Client: The target is a disease resistance R13L4/SHOC-2-like LRR domain-containing protein from the PACMAD clade.

Target sequence: MPDCFRNLTQLVKIQLWWSRLDEDRTIDILGGLPKLMFLNLNYSAYDGKKLVVRQGALQNLIKIDIWSQFHLTEIGFEQGASPKLESIEISCCRLKSGIYGIKHLPKLKDIYLCYGSKVARLGMLQKEVNLHHSKPVLRLQKDRNYHDLGDTDGPDEFFEAMESLSGNTEEN

Starting minibinder: MKIRRRRSPDDLYIANVIAIGGELVVVDFTEEEEKELKNIMIDVYKEYEEDEDWEKVEKELEKKLSKIFKKIIEEDEEEEEQ

Computed backbone of the complex, before any changes:
Amino acid sequence: MPDCFRNLTQLVKIQLWWSRLDEDRTIDILGGLPKLMFLNLNYSAYDGKKLVVRQGALQNLIKIDIWSQFHLTEIGFEQGASPKLESIEISCCRLKSGIYGIKHLPKLKDIYLCYGSKVARLGMLQKEVNLHHSKPVLRLQKDRNYHDLGDTDGPDEFFEAMESLSGNTEEN
Amino acid sequence: MKIRRRRSPDDLYIANVIAIGGELVVVDFTEEEEKELKNIMIDVYKEYEEDEDWEKVEKELEKKLSKIFKKIIEEDEEEEEQ
């Protein structure tokens, strides 16, 4: 018997916990949910190193929230993926290969990196954000204090750190 | 926490899902239980954030969360048996 989610065509929100999905099962299950608007990948929900939203996938998704995927190193969006996606929130993740393809997300409004999340090549991501037509905001939560969430200083602070690393090349 | 499967697919707009025996199962978390699970993740992160010790965060989350999910699996197996 396939997983029971194939018939849950009215689902608007799904929260996955300790499901340890690989890429194929994730695509099969989530691709079968025509009304899905909110996706939460919680502790150990996805066991893959890459999460790539393929062209045509998650057509009604508005928000994706990713928590504590310790094997996850890369998140990507193909052209035509999640055309309604407005918000990406990542918490307790280390994306050692980065986030790619946000230029393909025409409705994107916010990217939040929270709870100690780190993203490789974050300066390149900020440049993609700056060039993005919908003018999304990239926010880095620097948490000694939860109440500093969404502060505009986050992106500027990170740019200064990235520029400091680049400035050490001493190019003129 | 109790494992409950929804009785009617037509009524299901929001689902919490875990894996049991390699299959995905809808579980009926109360709002309080969802909040407890989220608070565990936040509290463990905050306990180790000053050290930036990612390995300790992962280990502690596995310890605390696997206990909860293993109990849910045990209760589901008892109900399935008879």
């Amino acid at each position: 018997m396939p997983d029971c989610f194939r018939n849950l065509t009215q689902l608007v929100k799904i929260q996955l916990w300790w499901s340890r999905l690989d890429e194929d099962r994730t695509i099969d299950i989530l691709g079968g949910l025509p009304k899905l608007m909110f996706l939460n990948l919680n502790y150990s929900a996805y066991d893959g190193k890459k999460l790539v939203v393929r062209q045509g996938a998650l057509q009604n998704l508005i928000k994706i929230d990713i928590w504590s995927q310790f094997h996850l190193t890369e998140i990507g969006f193909e052209q035509g993926a999640s055309p309604k996606l407005e918000s990406i929130e990542i918490s307790c993740c280390r994306l050692k290969s980065g986030i790619y393809g946000i230029k393909h997300l025409p409705k994107l409004k916010d990217i939040y990196l929270c709870y100690g999340s780190k993203v490789a090549r974050l300066g390149m991501l900020q440049k993609e954000v700056n060039l993005h037509h919908s003018k999304p905001v990239l926010r880095l939560q620097k948490d000694r204090n939860y109440h500093d969430l969404g502060d505009t200083d986050g992106p500027d602070e990170f740019f200064e750190a990235m520029e400091s690393l680049s400035g050490n090349t001493e190019e003129n | 926490m109790k494992i409950r499967r929804r009785r009617s697919p037509d009524d299901l707009y929001i689902a919490n899902v875990i894996a049991i025996g390699g299959e995905l199962v809808v579980v009926d978390f109360t709002e309080e239980e969802e909040k407890e699970l989220k608070n565990i993740m936040i509290d463990v992160y905050k306990e180790y954030e000053e050290d930036e010790d990612w390995e300790k965060v992962e280990k502690e989350l596995e310890k605390k969360l696997s206990k909860i999910f293993k109990k849910i699996i045990e209760e589901d197996e008892e109900e399935e048996e008879q």

Every structure and binding outcome here is computed rather than measured.

How would you classify Glu34Leu/Ile42Met in the binder?

Consultant: As affinity-reducing, by prediction. On the binder's first helix, Glu34 hydrogen-bonds to target Gln15, which leucine cannot do. Met42 keeps isoleucine's contacts with target Trp67 and Tyr115, so the lost bond is the likelier cost. The starting design remains the current lead.

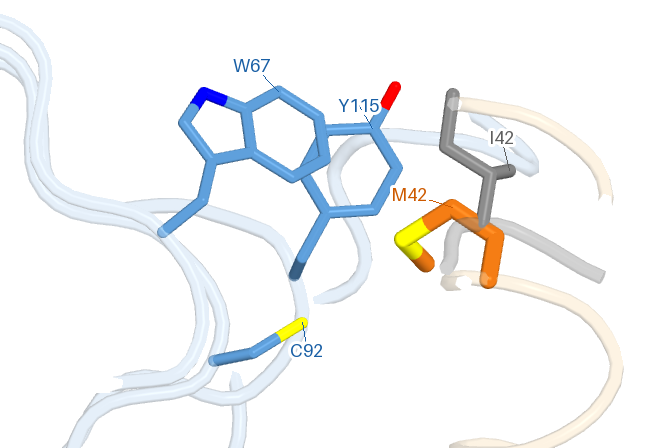
Ile42Met beside target Trp67 and Tyr115, with the old side chain gray, the new one orange and target residues blue. Dashes in these pictures mark polar contacts in a single prediction; only those that persist from model to model count as bonds in the text.

Client: Does Leu37Asn/Phe69Leu enhance binding?

Consultant: No, it reduces predicted binding. Leu69, on the second helix, keeps target Trp18 but loses Trp17. Asn37 still meets Trp17, though a polar amide probably suits that ring less well than leucine.

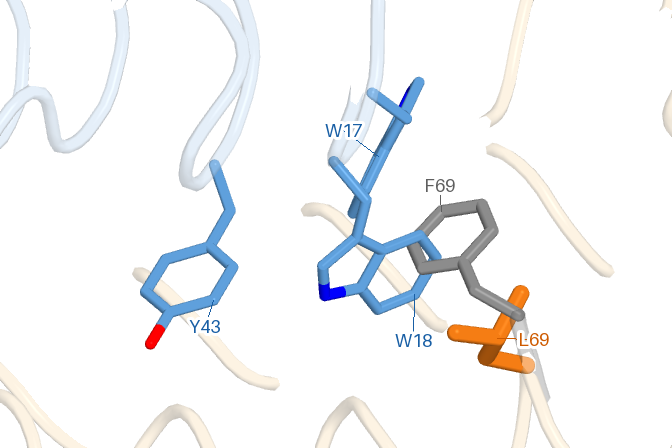
Phe69Leu with target Trp17 and Trp18.

Client: Is Ala15Asp/Met41Trp a favourable change?

Consultant: No, it is predicted to be strongly unfavourable. Ala15, on the binder's second strand, touches target Leu11 and forms backbone bonds with Lys13 and Gln15. Aspartate loses these, perhaps because charge suits the greasy site poorly. Trp41, on the first helix, trades target Trp17 for Ser68.

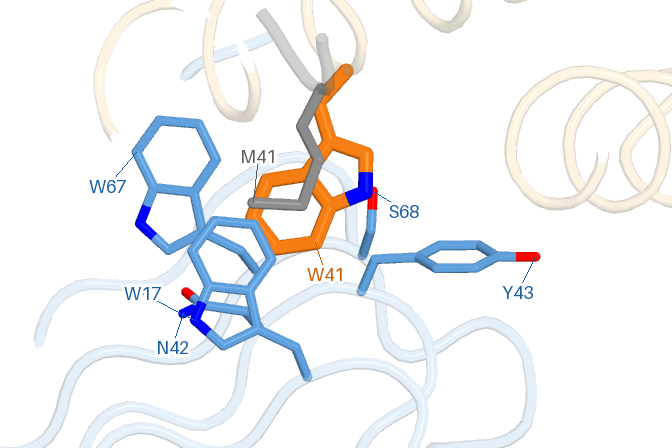
Met41Trp amid target Trp17, Tyr43, Trp67 and Ser68.

Client: Does Met41Trp/Phe69Tyr hold onto the target as well as the current lead?

Consultant: No, it holds less well in the model. Trp41 keeps methionine's aromatic partners and hydrogen-bonds to target Ser68, while Tyr69 loses target Trp17. The contacts give no clear cause, but both Trp41 candidates suffer, suggesting that flexible methionine fits better.

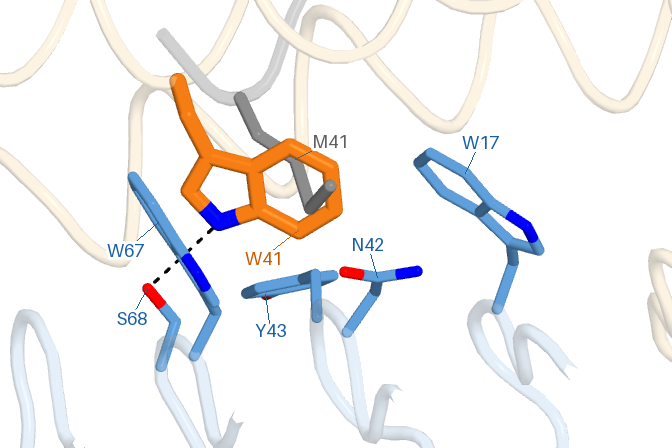
Met41Trp with target Trp17, Asn42, Tyr43, Trp67 and Ser68.

Client: What happens to affinity with Asn16Val/Glu49Tyr?

Consultant: Predicted affinity falls. Valine rests against target Gln15 but cannot make Asn16's hydrogen bonds to Gln15 and Trp17. In a binder loop, Glu49 only grazes the target, and tyrosine finds no stable partner. Either edit could be responsible.

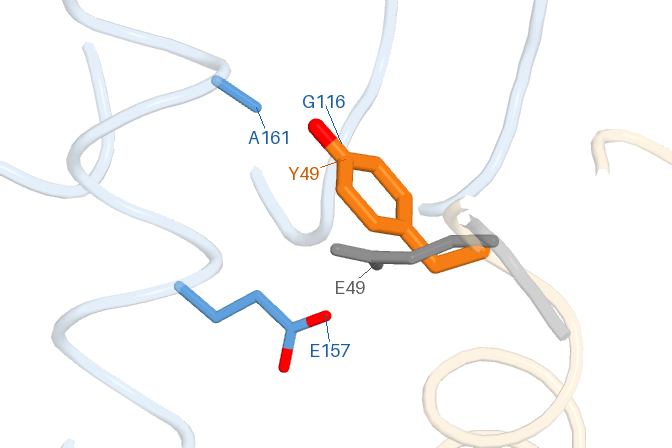
Glu49Tyr with target Gly116, Glu157 and Ala161, the old binder overlaid on the new pose.

Client: How would you classify Ile14Arg/Val17Asn?

Consultant: As affinity-reducing in the model. Binder Val17 nestles against target Phe5, Ile14 and Leu16, with backbone bonds to Gln15 and Trp17. Asparagine gives all that up and touches Lys13 instead, while Arg14 loses its contact with Lys13. The pairing of binder and target strands appears disrupted.

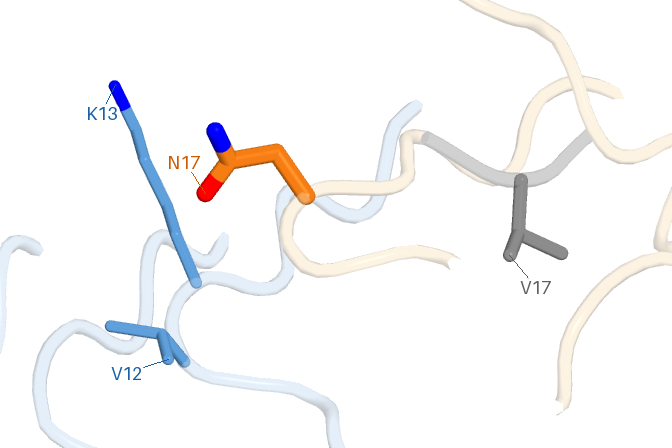
Val17Asn with target Val12 and Lys13, the old binder overlaid on the new pose.

Client: Does Glu52Asp/Leu61Met enhance binding?

Consultant: Yes, it enhances predicted binding and becomes the current lead. Met61, on the second helix, keeps leucine's partners, target Tyr43 and Phe70, and may adapt better to their rings. Loop residue 52 only brushes target Arg94 either way. Binder Lys38 gains contact with target Trp67, but neither edit can be credited alone.

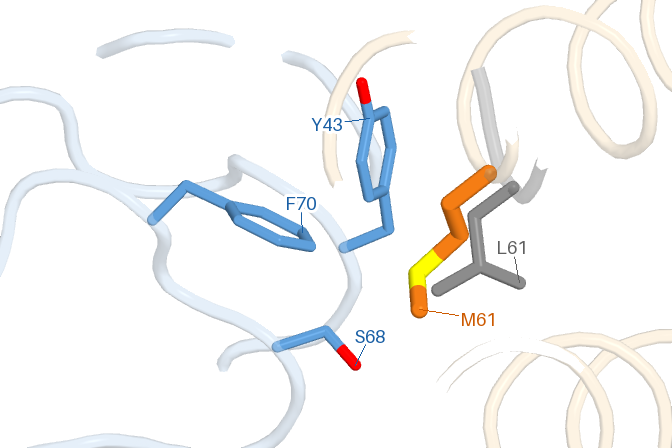
Leu61Met beside target Tyr43, Ser68 and Phe70.

Client: Is Ala15Ile/Asp52Gly favourable?

Consultant: It is predicted to be neutral, so the current lead stays. Ile15 preserves the backbone bonds and extends from target Leu11 to Ile14, without evident benefit. Gly52, like aspartate, scarcely meets target Arg94.

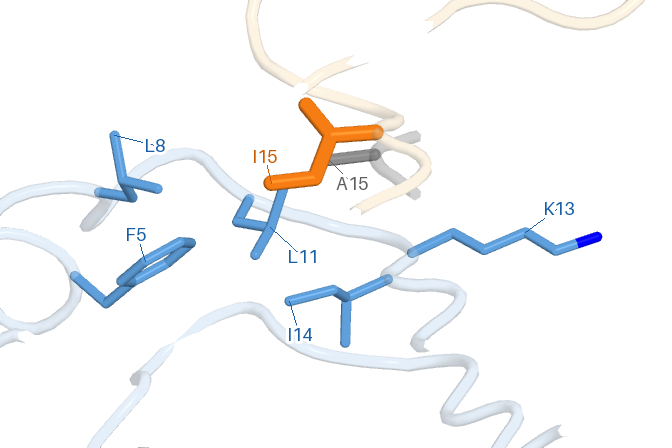
Ala15Ile among target Phe5, Leu11 and Ile14.

Client: Does Leu37Ile/Phe69Thr hold on as well as before?

Consultant: Yes, about as well, by prediction. Ile37 remains a hydrophobic partner for target Trp17, and Thr69 keeps only Trp18. Phenylalanine thus seems dispensable, which points to Asn37 as the earlier liability.

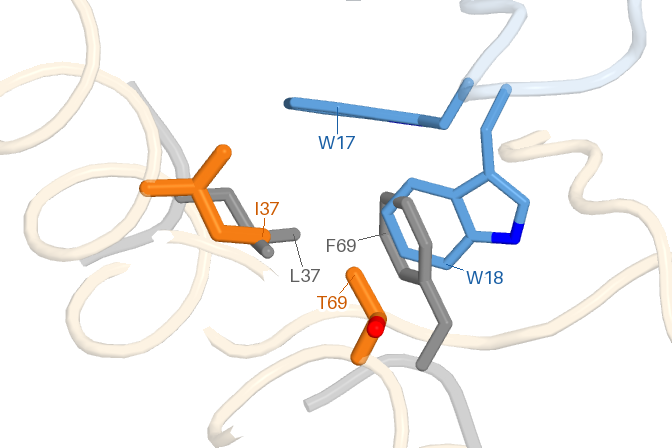
Leu37Ile/Phe69Thr with target Trp17 and Trp18.

Client: What happens to affinity with Leu24Thr/Glu58Leu?

Consultant: Computed affinity holds steady. On the third strand, smaller Thr24 keeps target Phe5 and exchanges Ser19 and Ile29 for Pro2. On the second helix, Leu58 keeps target Phe70 and adds Tyr43, with no net gain.

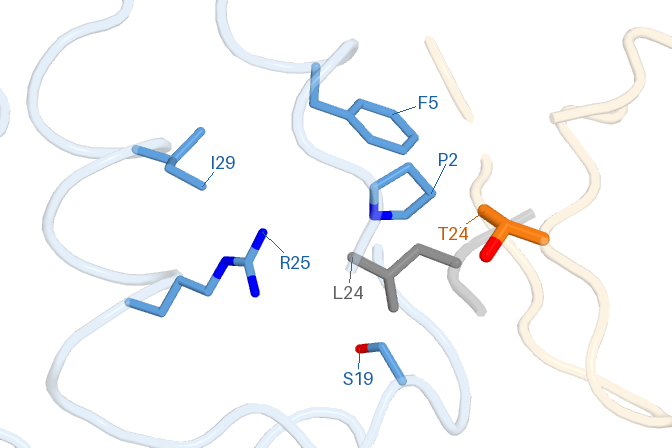
Leu24Thr with target Pro2, Phe5, Ser19 and Ile29.

Client: How would you classify Tyr13Trp/Lys46Asn?

Consultant: As neutral in the model. Trp13 keeps the loop's backbone bonds to target Val12 and Lys13 and leans on Gln10 and Val12. Asn46 hydrogen-bonds to the backbone of target Tyr115, where lysine had no lasting contact. Extra contacts need not bring an advantage.

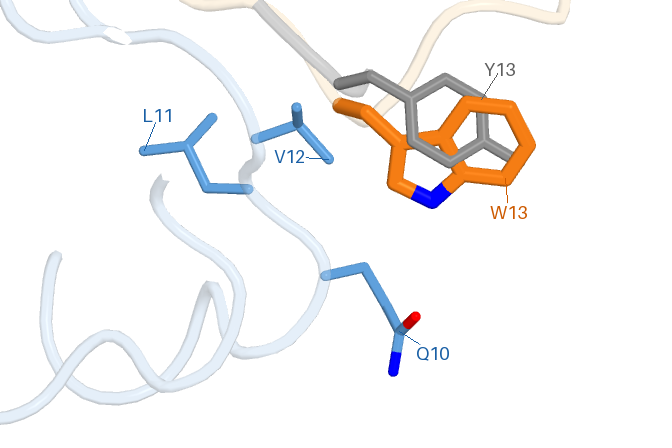
Tyr13Trp beside target Gln10, Leu11 and Val12.

Client: Does Ala15Leu/Ala19Gly enhance binding?

Consultant: Yes, predicted binding improves, making this the current lead. Leu15 keeps the backbone bonds and touches target Phe5, Leu11 and Ile14, whereas isoleucine missed Phe5. Gly19 trades contact with target Ser19 for a backbone bond to Trp17. Fuller hydrophobic packing and longer strand pairing could both contribute.

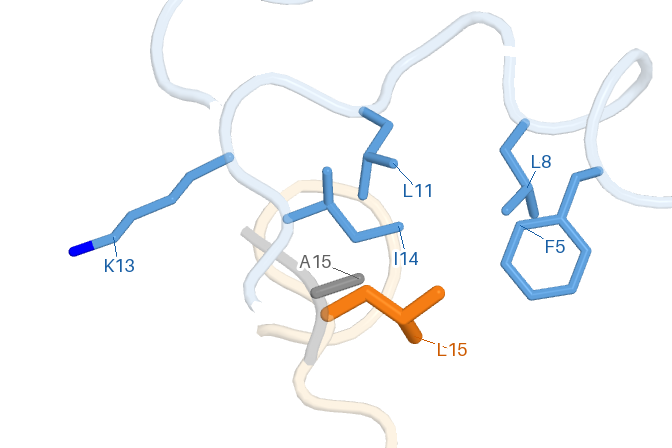
Ala15Leu among target Phe5, Leu11 and Ile14.

Client: Is Asn16Lys/Ile20Tyr favourable?

Consultant: Neither favourable nor harmful, by prediction. Lys16 lies against target Gln15 without asparagine's hydrogen bond, and Tyr20 largely loses isoleucine's contact with target Trp18. Neither interaction looks essential, so lost bonds at 16 may not explain the earlier valine result.

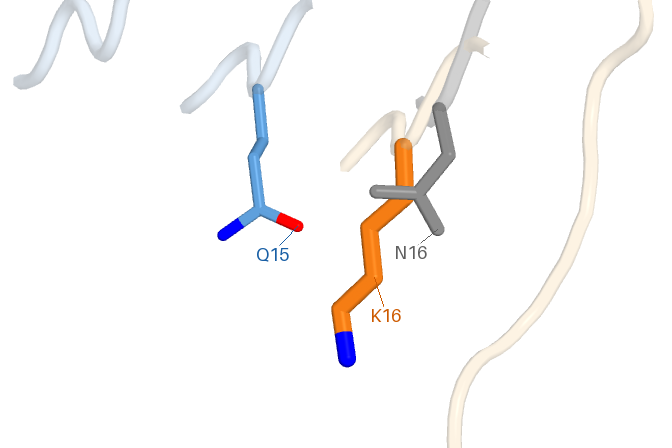
Asn16Lys beside target Gln15.

Client: Does Tyr13Glu/Ile14Glu hold on as well?

Consultant: Yes, the modelled grip is much the same. Glu13 loses target Gln10 but retains the backbone bonds, and Glu14 still lies against target Lys13, whose positive charge may suit it. The backbone seems to matter most here.

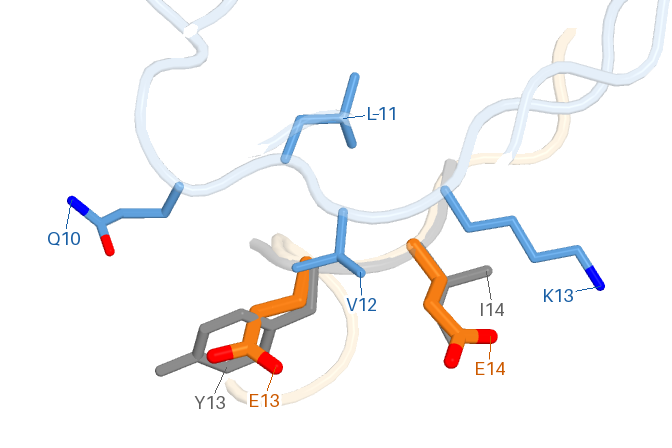
Tyr13Glu/Ile14Glu with target Gln10, Val12 and Lys13.

Client: What happens to affinity with Asp11Glu/Phe69Tyr?

Consultant: Predicted affinity is essentially unchanged. Loop residue 11 loses only a glancing contact with target Leu11. Tyr69 again keeps target Trp18 without Trp17, and its tolerance here further implicates Trp41 in their earlier pairing.

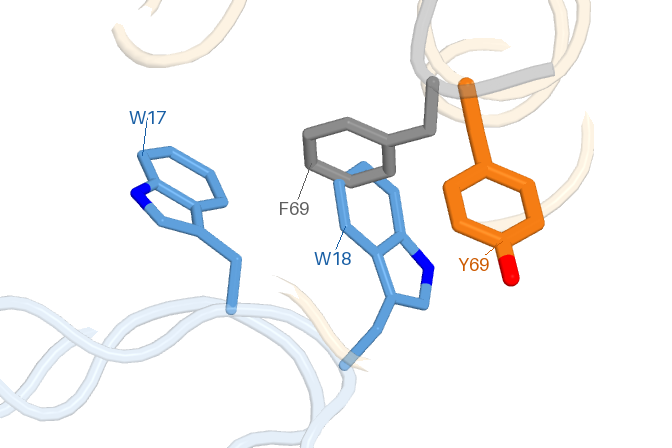
Phe69Tyr with target Trp17 and Trp18.

Client: How would you classify Val17Ala/Glu58Ala?

Consultant: As predicted to be neutral. Ala17 loses target Phe5 and Leu16 but, unlike asparagine, keeps the backbone bonds to Gln15 and Trp17. Ala58 stops packing against target Tyr43 yet keeps Phe70 and its own backbone bond to Tyr43. Preserved backbone bonds may explain the tolerance.

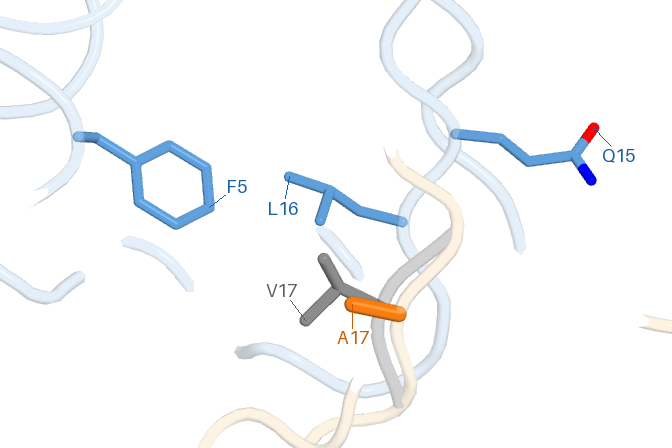
Val17Ala with target Phe5, Gln15 and Leu16.

Client: Which design comes out best?

Consultant: The one carrying Ala15Leu/Ala19Gly/Glu52Asp/Leu61Met, which has a confidently modelled interface and better predicted binding than the start.

Final sequence: MKIRRRRSPDDLYILNVIGIGGELVVVDFTEEEEKELKNIMIDVYKEYEEDDDWEKVEKEMEKKLSKIFKKIIEEDEEEEEQ

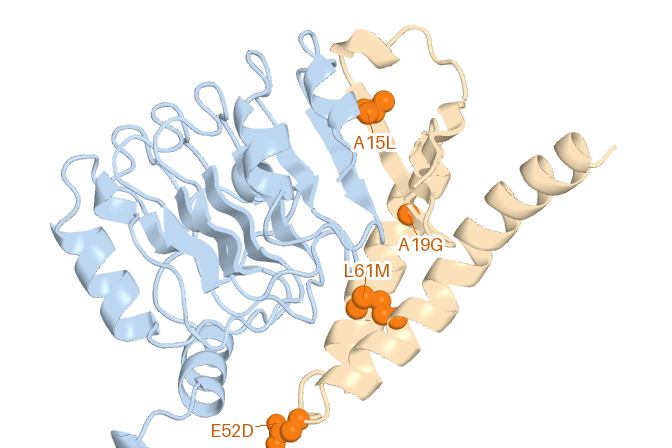
The final complex, with the target pale blue, the binder pale orange and side chains differing from the start as orange spheres.

Client: What does this target want from a binder?

Consultant: The predictions favor a strand whose backbone, at binder positions 13, 15, 17 and 19, pairs with target Val12 through Trp17. They favor nonpolar side chains at 15 and 17, with leucine at 15 reaching target Phe5, and glycine at 19 alongside it.

On the helices, they favor leucine or isoleucine at 37 against target Trp17, methionine at 41 among Trp17, Tyr43 and Trp67, and methionine at 61 against Tyr43 and Phe70. Glu34 is worth keeping for its bond to target Gln15. Binder Tyr45 and Trp54 contact target Tyr115 and Phe70 respectively, but were never varied. Positions 13, 58 and 69 accept quite different side chains.

The predictions argue against aspartate at 15, asparagine at 17 or 37, and bulky tryptophan at 41, though each of these preferences is inferred from paired edits.